The target is a type II toxin-antitoxin system HicB family antitoxin from Planctomycetota.

Target sequence: MLAEAGRIASTYSYVVEPSEEAGGYFGRTLELPYVMGDGRTQEACIDSVREATICAIATMLERGESPPEGATSPRSEQVNIRLTAMERLRIDLEARRAGFRSVSDYIRTAALRGTD

Starting minibinder: MNAVEALEALIKMMREVPSDFDRVKLMMQLRGYLGDFYPDPIRNGTDFGWLERLLRQINLHFGKFLREATEEARQEFISFLEKELAEVKAS

A model of the two together, with the target as the first chain:
């Protein structure tokens, strides 16, 4: 359980920021935004967040729930879609406006933002 | 789980924590409650400024308790939770 949670957590991304309120640094897990940690140093904060993430994943596994896919996980699956020329142009423009380097990255992000 | 239910669960958890608590067990319990409480941002997309601040404070208080493991830190966390619960019920 904890070993599997640790393996999954190793694919996750963590955000750390200076925080006077935390007495050093405050951290958060990108894939599980409610999972947070803190520490006096960046290293202590990352350790705190990672430990908290492992516990969150372990809880999900105990409940039979699927943890989210880590941001560093390989992208091995492919879906092909057909678009009209107008749809392709509009998506290209939106990806550029949103700052994405590729249409594929934009489409994936937008779709995952969408419905439950 | 709504905010009232989540805050009540956390208060109960912290009142019942034994002096020789298992760190991993307590962390898993907290993460379960917060996971059940936290809305799906993909589904909603709404600004949760208050919710984000509440979660941040919960995590800071919990982290302090885990590091210090003192009755004072436990009572400070409980007091914070009770204050937040009262404010939620009043709104």
């Amino acid at each position: 359980m904890l070993a599997e949670a640790g393996r999954i957590a190793s694919t996750y991304s963590y955000v750390v920021e200076p925080s006077e309120e935390a007495g050093g640094y405050f951290g958060r897990t990108l894939e599980l935004p409610y999972v947070m940690g803190d520490g006096r140093t960046q290293e202590a904060c990352i350790d705190s967040v990672r430990e908290a993430t492992i516990c969150a994943i372990a809880t999900m596994l105990e409940r039979g729930e699927s943890p989210p896919e880590g941001a560093t996980s390989p992208r091995s699956e492919q879906v092909n879609i057909r678009l009209t020329a107008m749809e392709r142009l509009r998506i290209d423009l939106e990806a550029r406006r949103a700052g994405f380097r590729s249409v594929s990255d934009y489409i994936r992000t937008a779709a995952l933002r969408g419905t439950d | 789980m709504n905010a009232v239910e989540a805050l009540e669960a956390l208060i109960k958890m912290m009142r019942e924590v034994p002096s020789d608590f298992d760190r991993v067990k307590l962390m898993m319990q907290l993460r379960g409650y917060l996971g059940d409480f936290y809305p799906d941002p993909i589904r909603n997309g709404t600004d949760f400024g208050w919710l984000e601040r509440l979660l941040r404070q919960i995590n800071l208080h919990f982290g302090k308790f885990l590091r210090e493991a003192t009755e004072e830190a436990r009572q400070e966390f409980i007091s914070f939770l009770e204050k937040e619960l009262a404010e939620v019920k009043a709104s």

All structures and binding effects described here are computed predictions, not measurements.

The first variant is Leu34Met/Gln57Lys/Glu76Ala, and predicted affinity increases. On the binder's third helix, Gln57 hydrogen bonds to target Glu21, whereas Lys57 forms a salt bridge with it. That charge pairing is the likeliest contributor, since position 34 only grazes target Tyr34 either way and position 76 makes no lasting contact. This variant becomes the template.

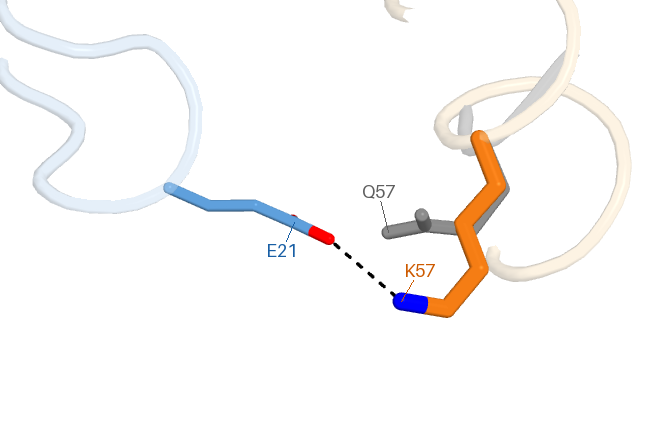
Gln57Lys beside target Glu21, with the old side chain in gray, the new one in orange and target residues in blue. Throughout, dashed lines are the polar contacts of just the one model drawn; a bond that most other predictions lack is treated as absent in the text.

With Asp36Pro/Tyr38Asn/Glu52Lys, predicted affinity decreases sharply. The binder loses its salt bridges from Asp36 to target Arg63 and from Glu52 to target Arg28. Asn38 still meets target Tyr34 but no longer reaches Pro33 as the aromatic ring did. Removing acids that face arginines is a plausible cause, so the template stays as it is.

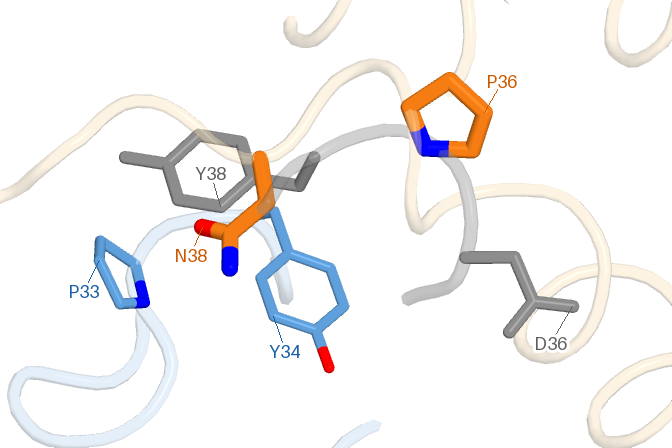
Tyr38Asn and Asp36Pro with target Pro33 and Tyr34, the old binder overlaid on the new pose.

Asp36Gln/Arg67His also brings a large decrease in predicted affinity. Neutral Gln36 only brushes target Arg63, and the shorter, mostly uncharged His67 gives up the salt bridge to target Asp38. A new backbone hydrogen bond from binder Gly32 to Arg63 apparently cannot replace these charge pairs.

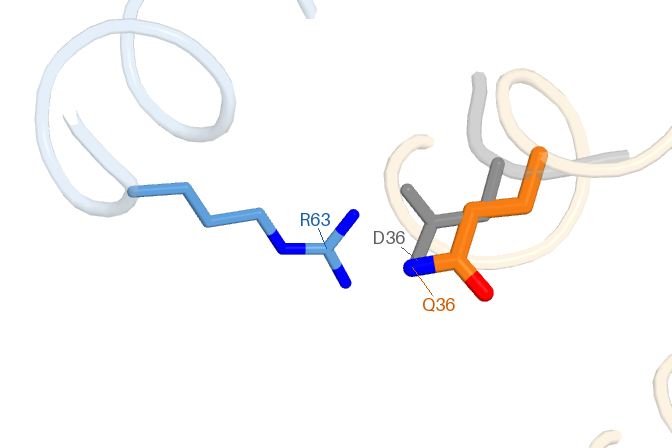
Asp36Gln near target Arg63, the old binder overlaid on the new pose.

For Tyr38His/Arg56Ser/Lys57Gln, predicted affinity decreases steeply. The variant cannot be placed reliably on the target, so its contacts are unknown. In the template, Tyr38 rests against target Pro33 and Tyr34, Arg56 pairs with Glu17 and lies against Phe26, and Lys57 pairs with Glu21. Disturbing these together may leave too little to hold the binder in position.

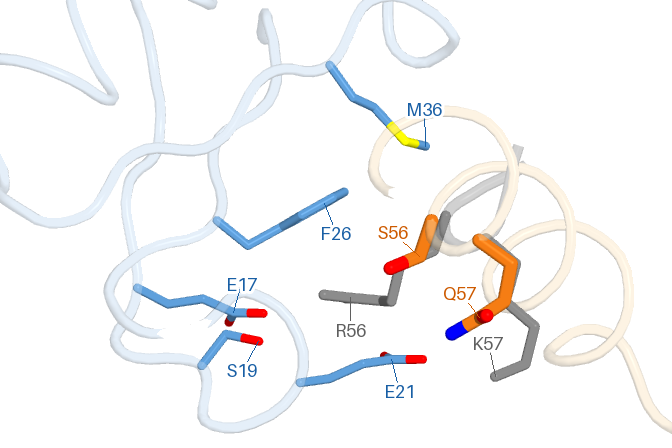
Arg56Ser and Lys57Gln overlaid on the template's pose, with target Glu17, Ser19, Glu21, Phe26 and Met36.

Met27Asp/Asn59Phe/Gly63Met decreases predicted affinity greatly. Binder Met27 lies against target Glu51, Ala52 and Cys55, a mostly nonpolar patch with an acidic edge that is poorly suited to aspartate, and Asp27 loses those contacts. Phe59 extends from target Met36 to Phe26, Gly37 and Asp38, while Met63 adds little. The pose shifts, breaking the salt bridge between binder Arg23 and target Glu51.

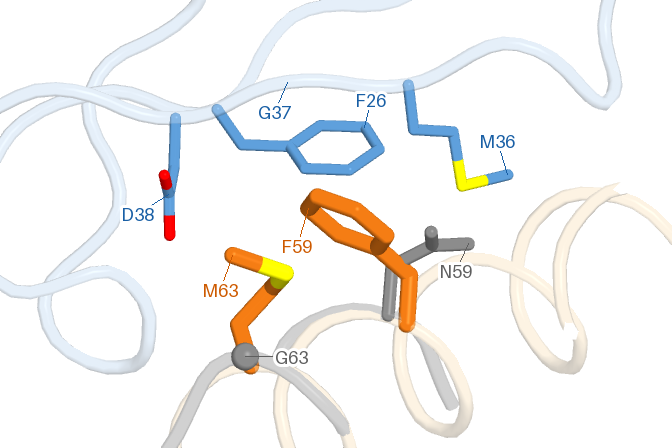
Asn59Phe and Gly63Met with target Phe26, Met36, Gly37 and Asp38, the old binder overlaid on the new pose.

Next is Leu55Met/Lys57Arg/Asn59Phe, where predicted affinity decreases substantially. Binder positions 55 and 59 both keep contact with target Met36, and Phe59 adds Tyr34, but Arg57 fails to keep the salt bridge to target Glu21. These changes hardly explain so large a drop. Both variants carrying Phe59 fare badly, though neither tests it alone.

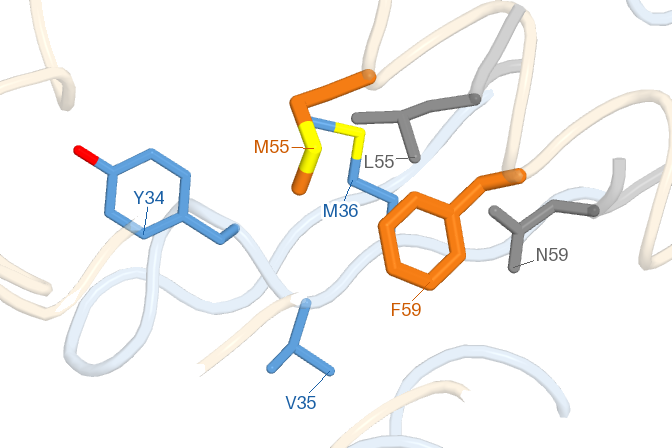
Asn59Phe and Leu55Met beside target Tyr34, Val35 and Met36.

Predicted affinity decreases heavily with Met34Arg/Leu60Gln/Arg67Leu, and no dependable binding arrangement emerges. In the template, Leu60 nestles among target Glu21, Ala22, Phe26 and Asp38, while Arg67 pairs with that same aspartate. Making the leucine polar and the arginine nonpolar probably mismatches both sites. The effect of Arg34 is unclear.

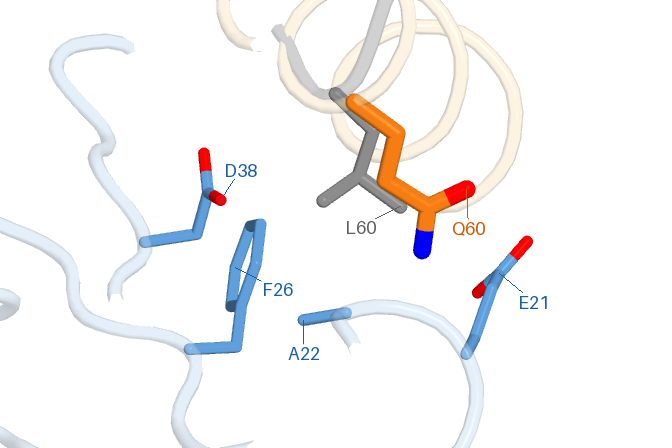
Leu60Gln overlaid on the template's pose, with target Glu21, Ala22, Phe26 and Asp38.

Met28Gln/Arg31Asn/Gly32Leu, all in the binder's second helix, decreases predicted affinity. Gln28 retains target Cys55 and hydrogen bonds to Thr59, but loses methionine's contacts with Ala58 and Glu62. Asn31 bonds to the backbone of target Ala52 instead of Met36. Leu32 now leans on target Arg63, and may be what displaces its salt bridge with binder Asp36.

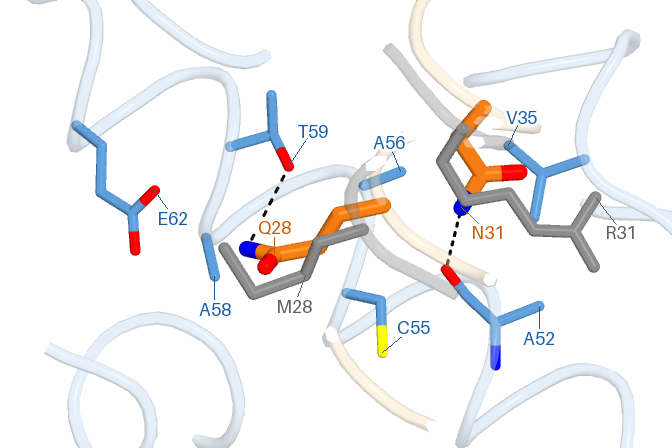
Arg31Asn and Met28Gln with target Val35, Ala52, Cys55, Ala56, Ala58, Thr59 and Glu62.

With Arg31Gln/Glu52Asp, predicted affinity increases. Gln31 gives up arginine's hydrogen bond to the target Met36 backbone, but keeps Cys55 and Ala56 and adds Val35. A smaller, neutral side chain may sit more comfortably in these nonpolar surroundings. Asp52 preserves the salt bridge to target Arg28, and both substitutions enter the template.

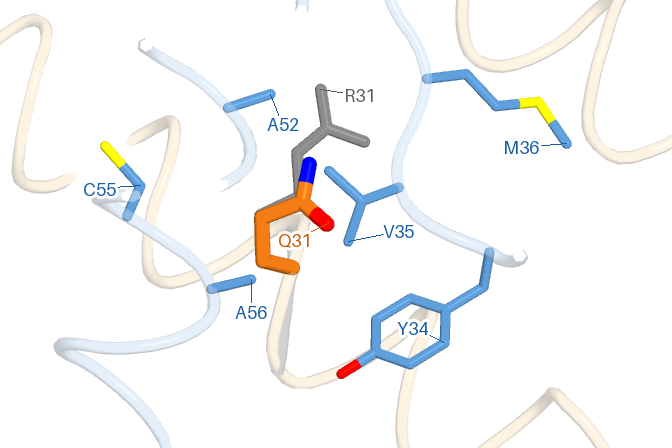
Arg31Gln among target Tyr34, Val35, Met36, Ala52, Cys55 and Ala56.

A large decrease in predicted affinity follows Met28Asn/Asp36Glu/Lys57Arg. Short, polar Asn28 keeps only target Cys55, losing Ala58, Glu62 and the backbone hydrogen bond to Thr59. Glu36 has the same charge as aspartate yet scarcely meets target Arg63, suggesting that length matters too. Position 57 is only loosely in touch with target Glu21, both in this template and in the variant.

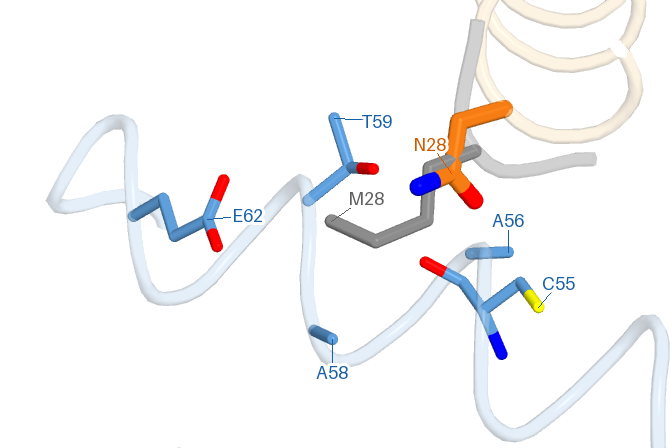
Met28Asn with target Cys55, Ala56, Ala58, Thr59 and Glu62.

Met28Leu/Leu60Val keeps both positions hydrophobic, and predicted affinity decreases. Leu28 holds target Cys55 and the backbone bond to Thr59 but falls short of Ala58 and Glu62. Val60 keeps target Ala22 and Phe26 while losing Glu21 and Asp38. Both sites seem to need reach as well as nonpolar character.

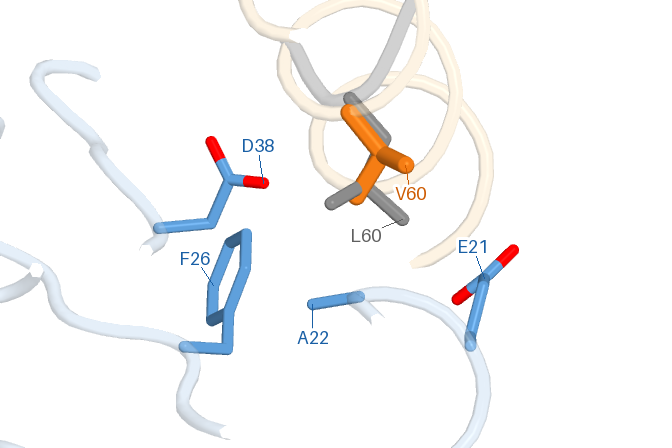
Leu60Val with target Glu21, Ala22, Phe26 and Asp38.

Predicted affinity also decreases for Met28Ile/Tyr38Phe/Arg67Lys. Like leucine, the branched Ile28 misses target Ala58 and Glu62. Phe38, lacking tyrosine's hydroxyl, stays against target Tyr34 but loses Pro33. Lys67 maintains the salt bridge to target Asp38, so reduced packing is the more apparent explanation.

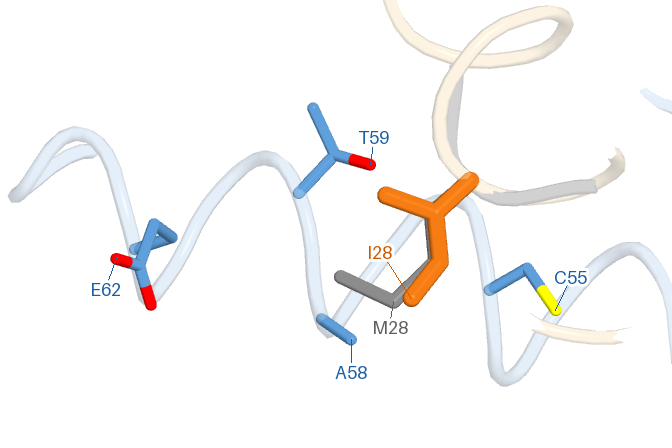
Met28Ile with target Cys55, Ala58, Thr59 and Glu62.

Arg23Asn/Met28Val/Gln31Phe decreases predicted affinity by a wide margin. Asn23 cannot make arginine's salt bridge to target Glu51, and Val28 is left touching only Thr59. Phe31 keeps target Val35 and Ala56 but trades Cys55 for Ala52, a residue that binder Met27 no longer contacts. The second helix appears to lose its grip along much of its length.

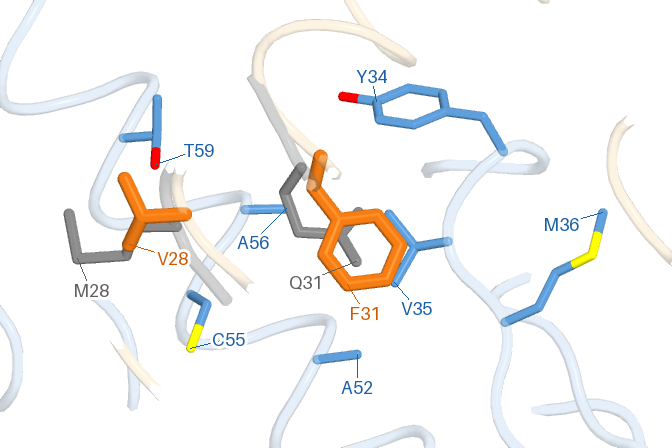
Gln31Phe and Met28Val with target Tyr34, Val35, Met36, Ala52, Cys55, Ala56 and Thr59.

In Asp52Phe/Gly63Glu, predicted affinity decreases strongly. Phe52 lies against target Arg28 and Met36 but cannot pair with the arginine's charge. Glu63 presses an acid against target Asp38, and binder Asp36 ends up near target Glu65. A lost attraction and added repulsion probably outweigh the extra packing.

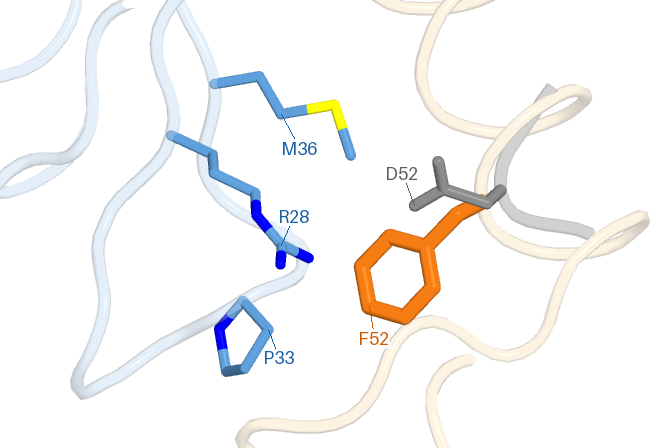
Asp52Phe with target Arg28, Pro33 and Met36.

Val24Phe/Arg56Asn/Arg67Lys yields a decrease in predicted affinity. The bulkier Phe24 contacts target Glu51 and Cys55 in place of Leu2. Asn56 stays against target Phe26 and removes a close approach of like charges with Arg28, but loses the Glu17 salt bridge. Binder Leu60 also slips off Phe26, while Lys67 again pairs with target Asp38. No single loss can be blamed.

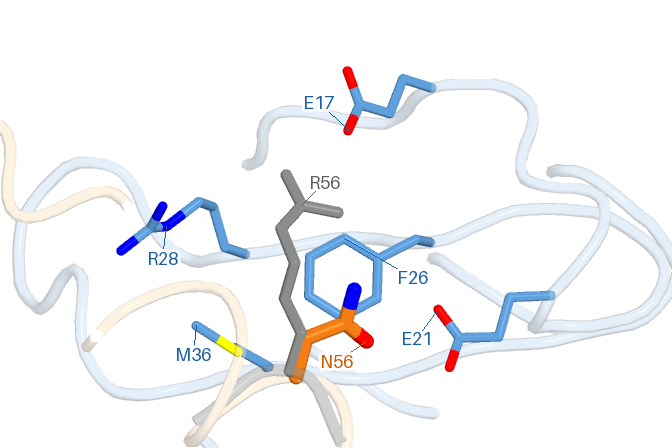
Arg56Asn with target Glu17, Glu21, Phe26, Arg28 and Met36.

Leu30Phe/Pro41Ala/Asp52Glu increases predicted affinity. Positions 30 and 41 have no persistent target contact before or after, and Glu52 restores the starting residue, still paired with target Arg28. Binder Lys57 regains its salt bridge to target Glu21. The substituted residues' own contacts do not explain the gain, which may come from a subtle change in how the binder's helices sit. This is the new template.

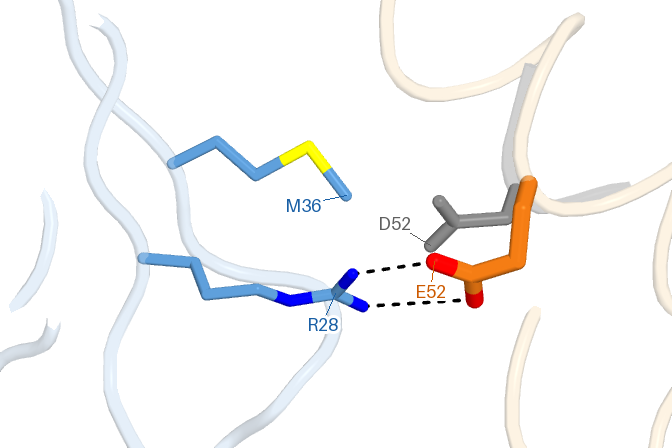
Asp52Glu beside target Arg28 and Met36.

With Gln31Leu/Arg56Ile, predicted affinity is essentially unchanged. Leu31 keeps target Ala56 and exchanges Val35 for Ala52 and Cys55. Ile56 stays against target Phe26 without the Glu17 salt bridge. Either that bridge is dispensable when a hydrophobic residue takes over, or Leu31 offsets its loss. The template is retained.

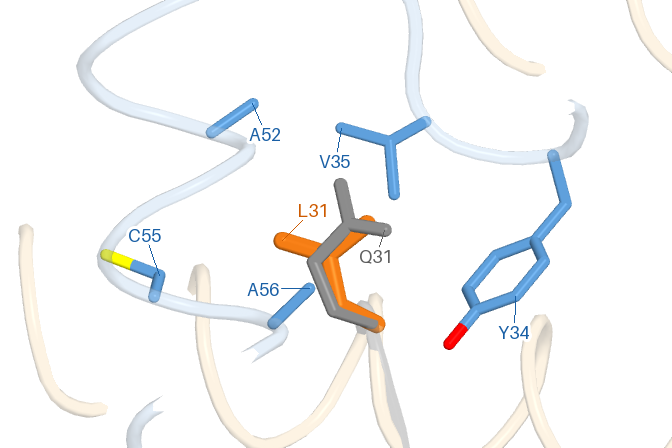
Gln31Leu with target Tyr34, Val35, Ala52, Cys55 and Ala56.

The best design overall therefore carries Leu30Phe/Arg31Gln/Leu34Met/Pro41Ala/Gln57Lys/Glu76Ala. Its predicted affinity is far higher than that of the starting minibinder, and its interface is modelled with confidence.

Final sequence: MNAVEALEALIKMMREVPSDFDRVKLMMQFQGYMGDFYPDAIRNGTDFGWLERLLRKINLHFGKFLREATEEARQAFISFLEKELAEVKAS

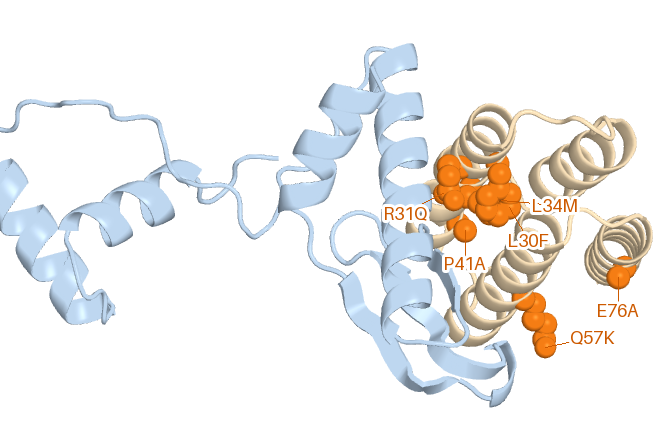
The final complex, with the target in pale blue, the binder in pale orange and side chains that differ from the start as orange spheres.

For this target, the predictions favor close nonpolar packing supported by complementary charges, though substitutions were always made in groups and each preference is an inference. On the binder's second helix, Val24, Met27 and Met28 cover target Leu2, Ala52, Cys55 and Ala58, with long, unbranched methionine preferred at 28. Position 31 suits glutamine, or possibly leucine, against target Ala56, and Tyr38 covers target Pro33 and Tyr34. On the third helix, Leu55 and Asn59 meet target Met36, and Leu60 fills the site by Ala22 and Phe26.

The favored charges are binder Arg23 for target Glu51, Asp36 for Arg63, either acid at 52 for Arg28, Lys57 for Glu21 and a basic residue, preferably arginine, at 67 for Asp38. Arg56 pairs with target Glu17, but isoleucine may serve there too. The predictions argue against shortened or polar side chains at binder positions 27, 28 and 60, phenylalanine at 59, an acid beside target Asp38, and giving up the charge pairs with target Arg28, Arg63 or Asp38.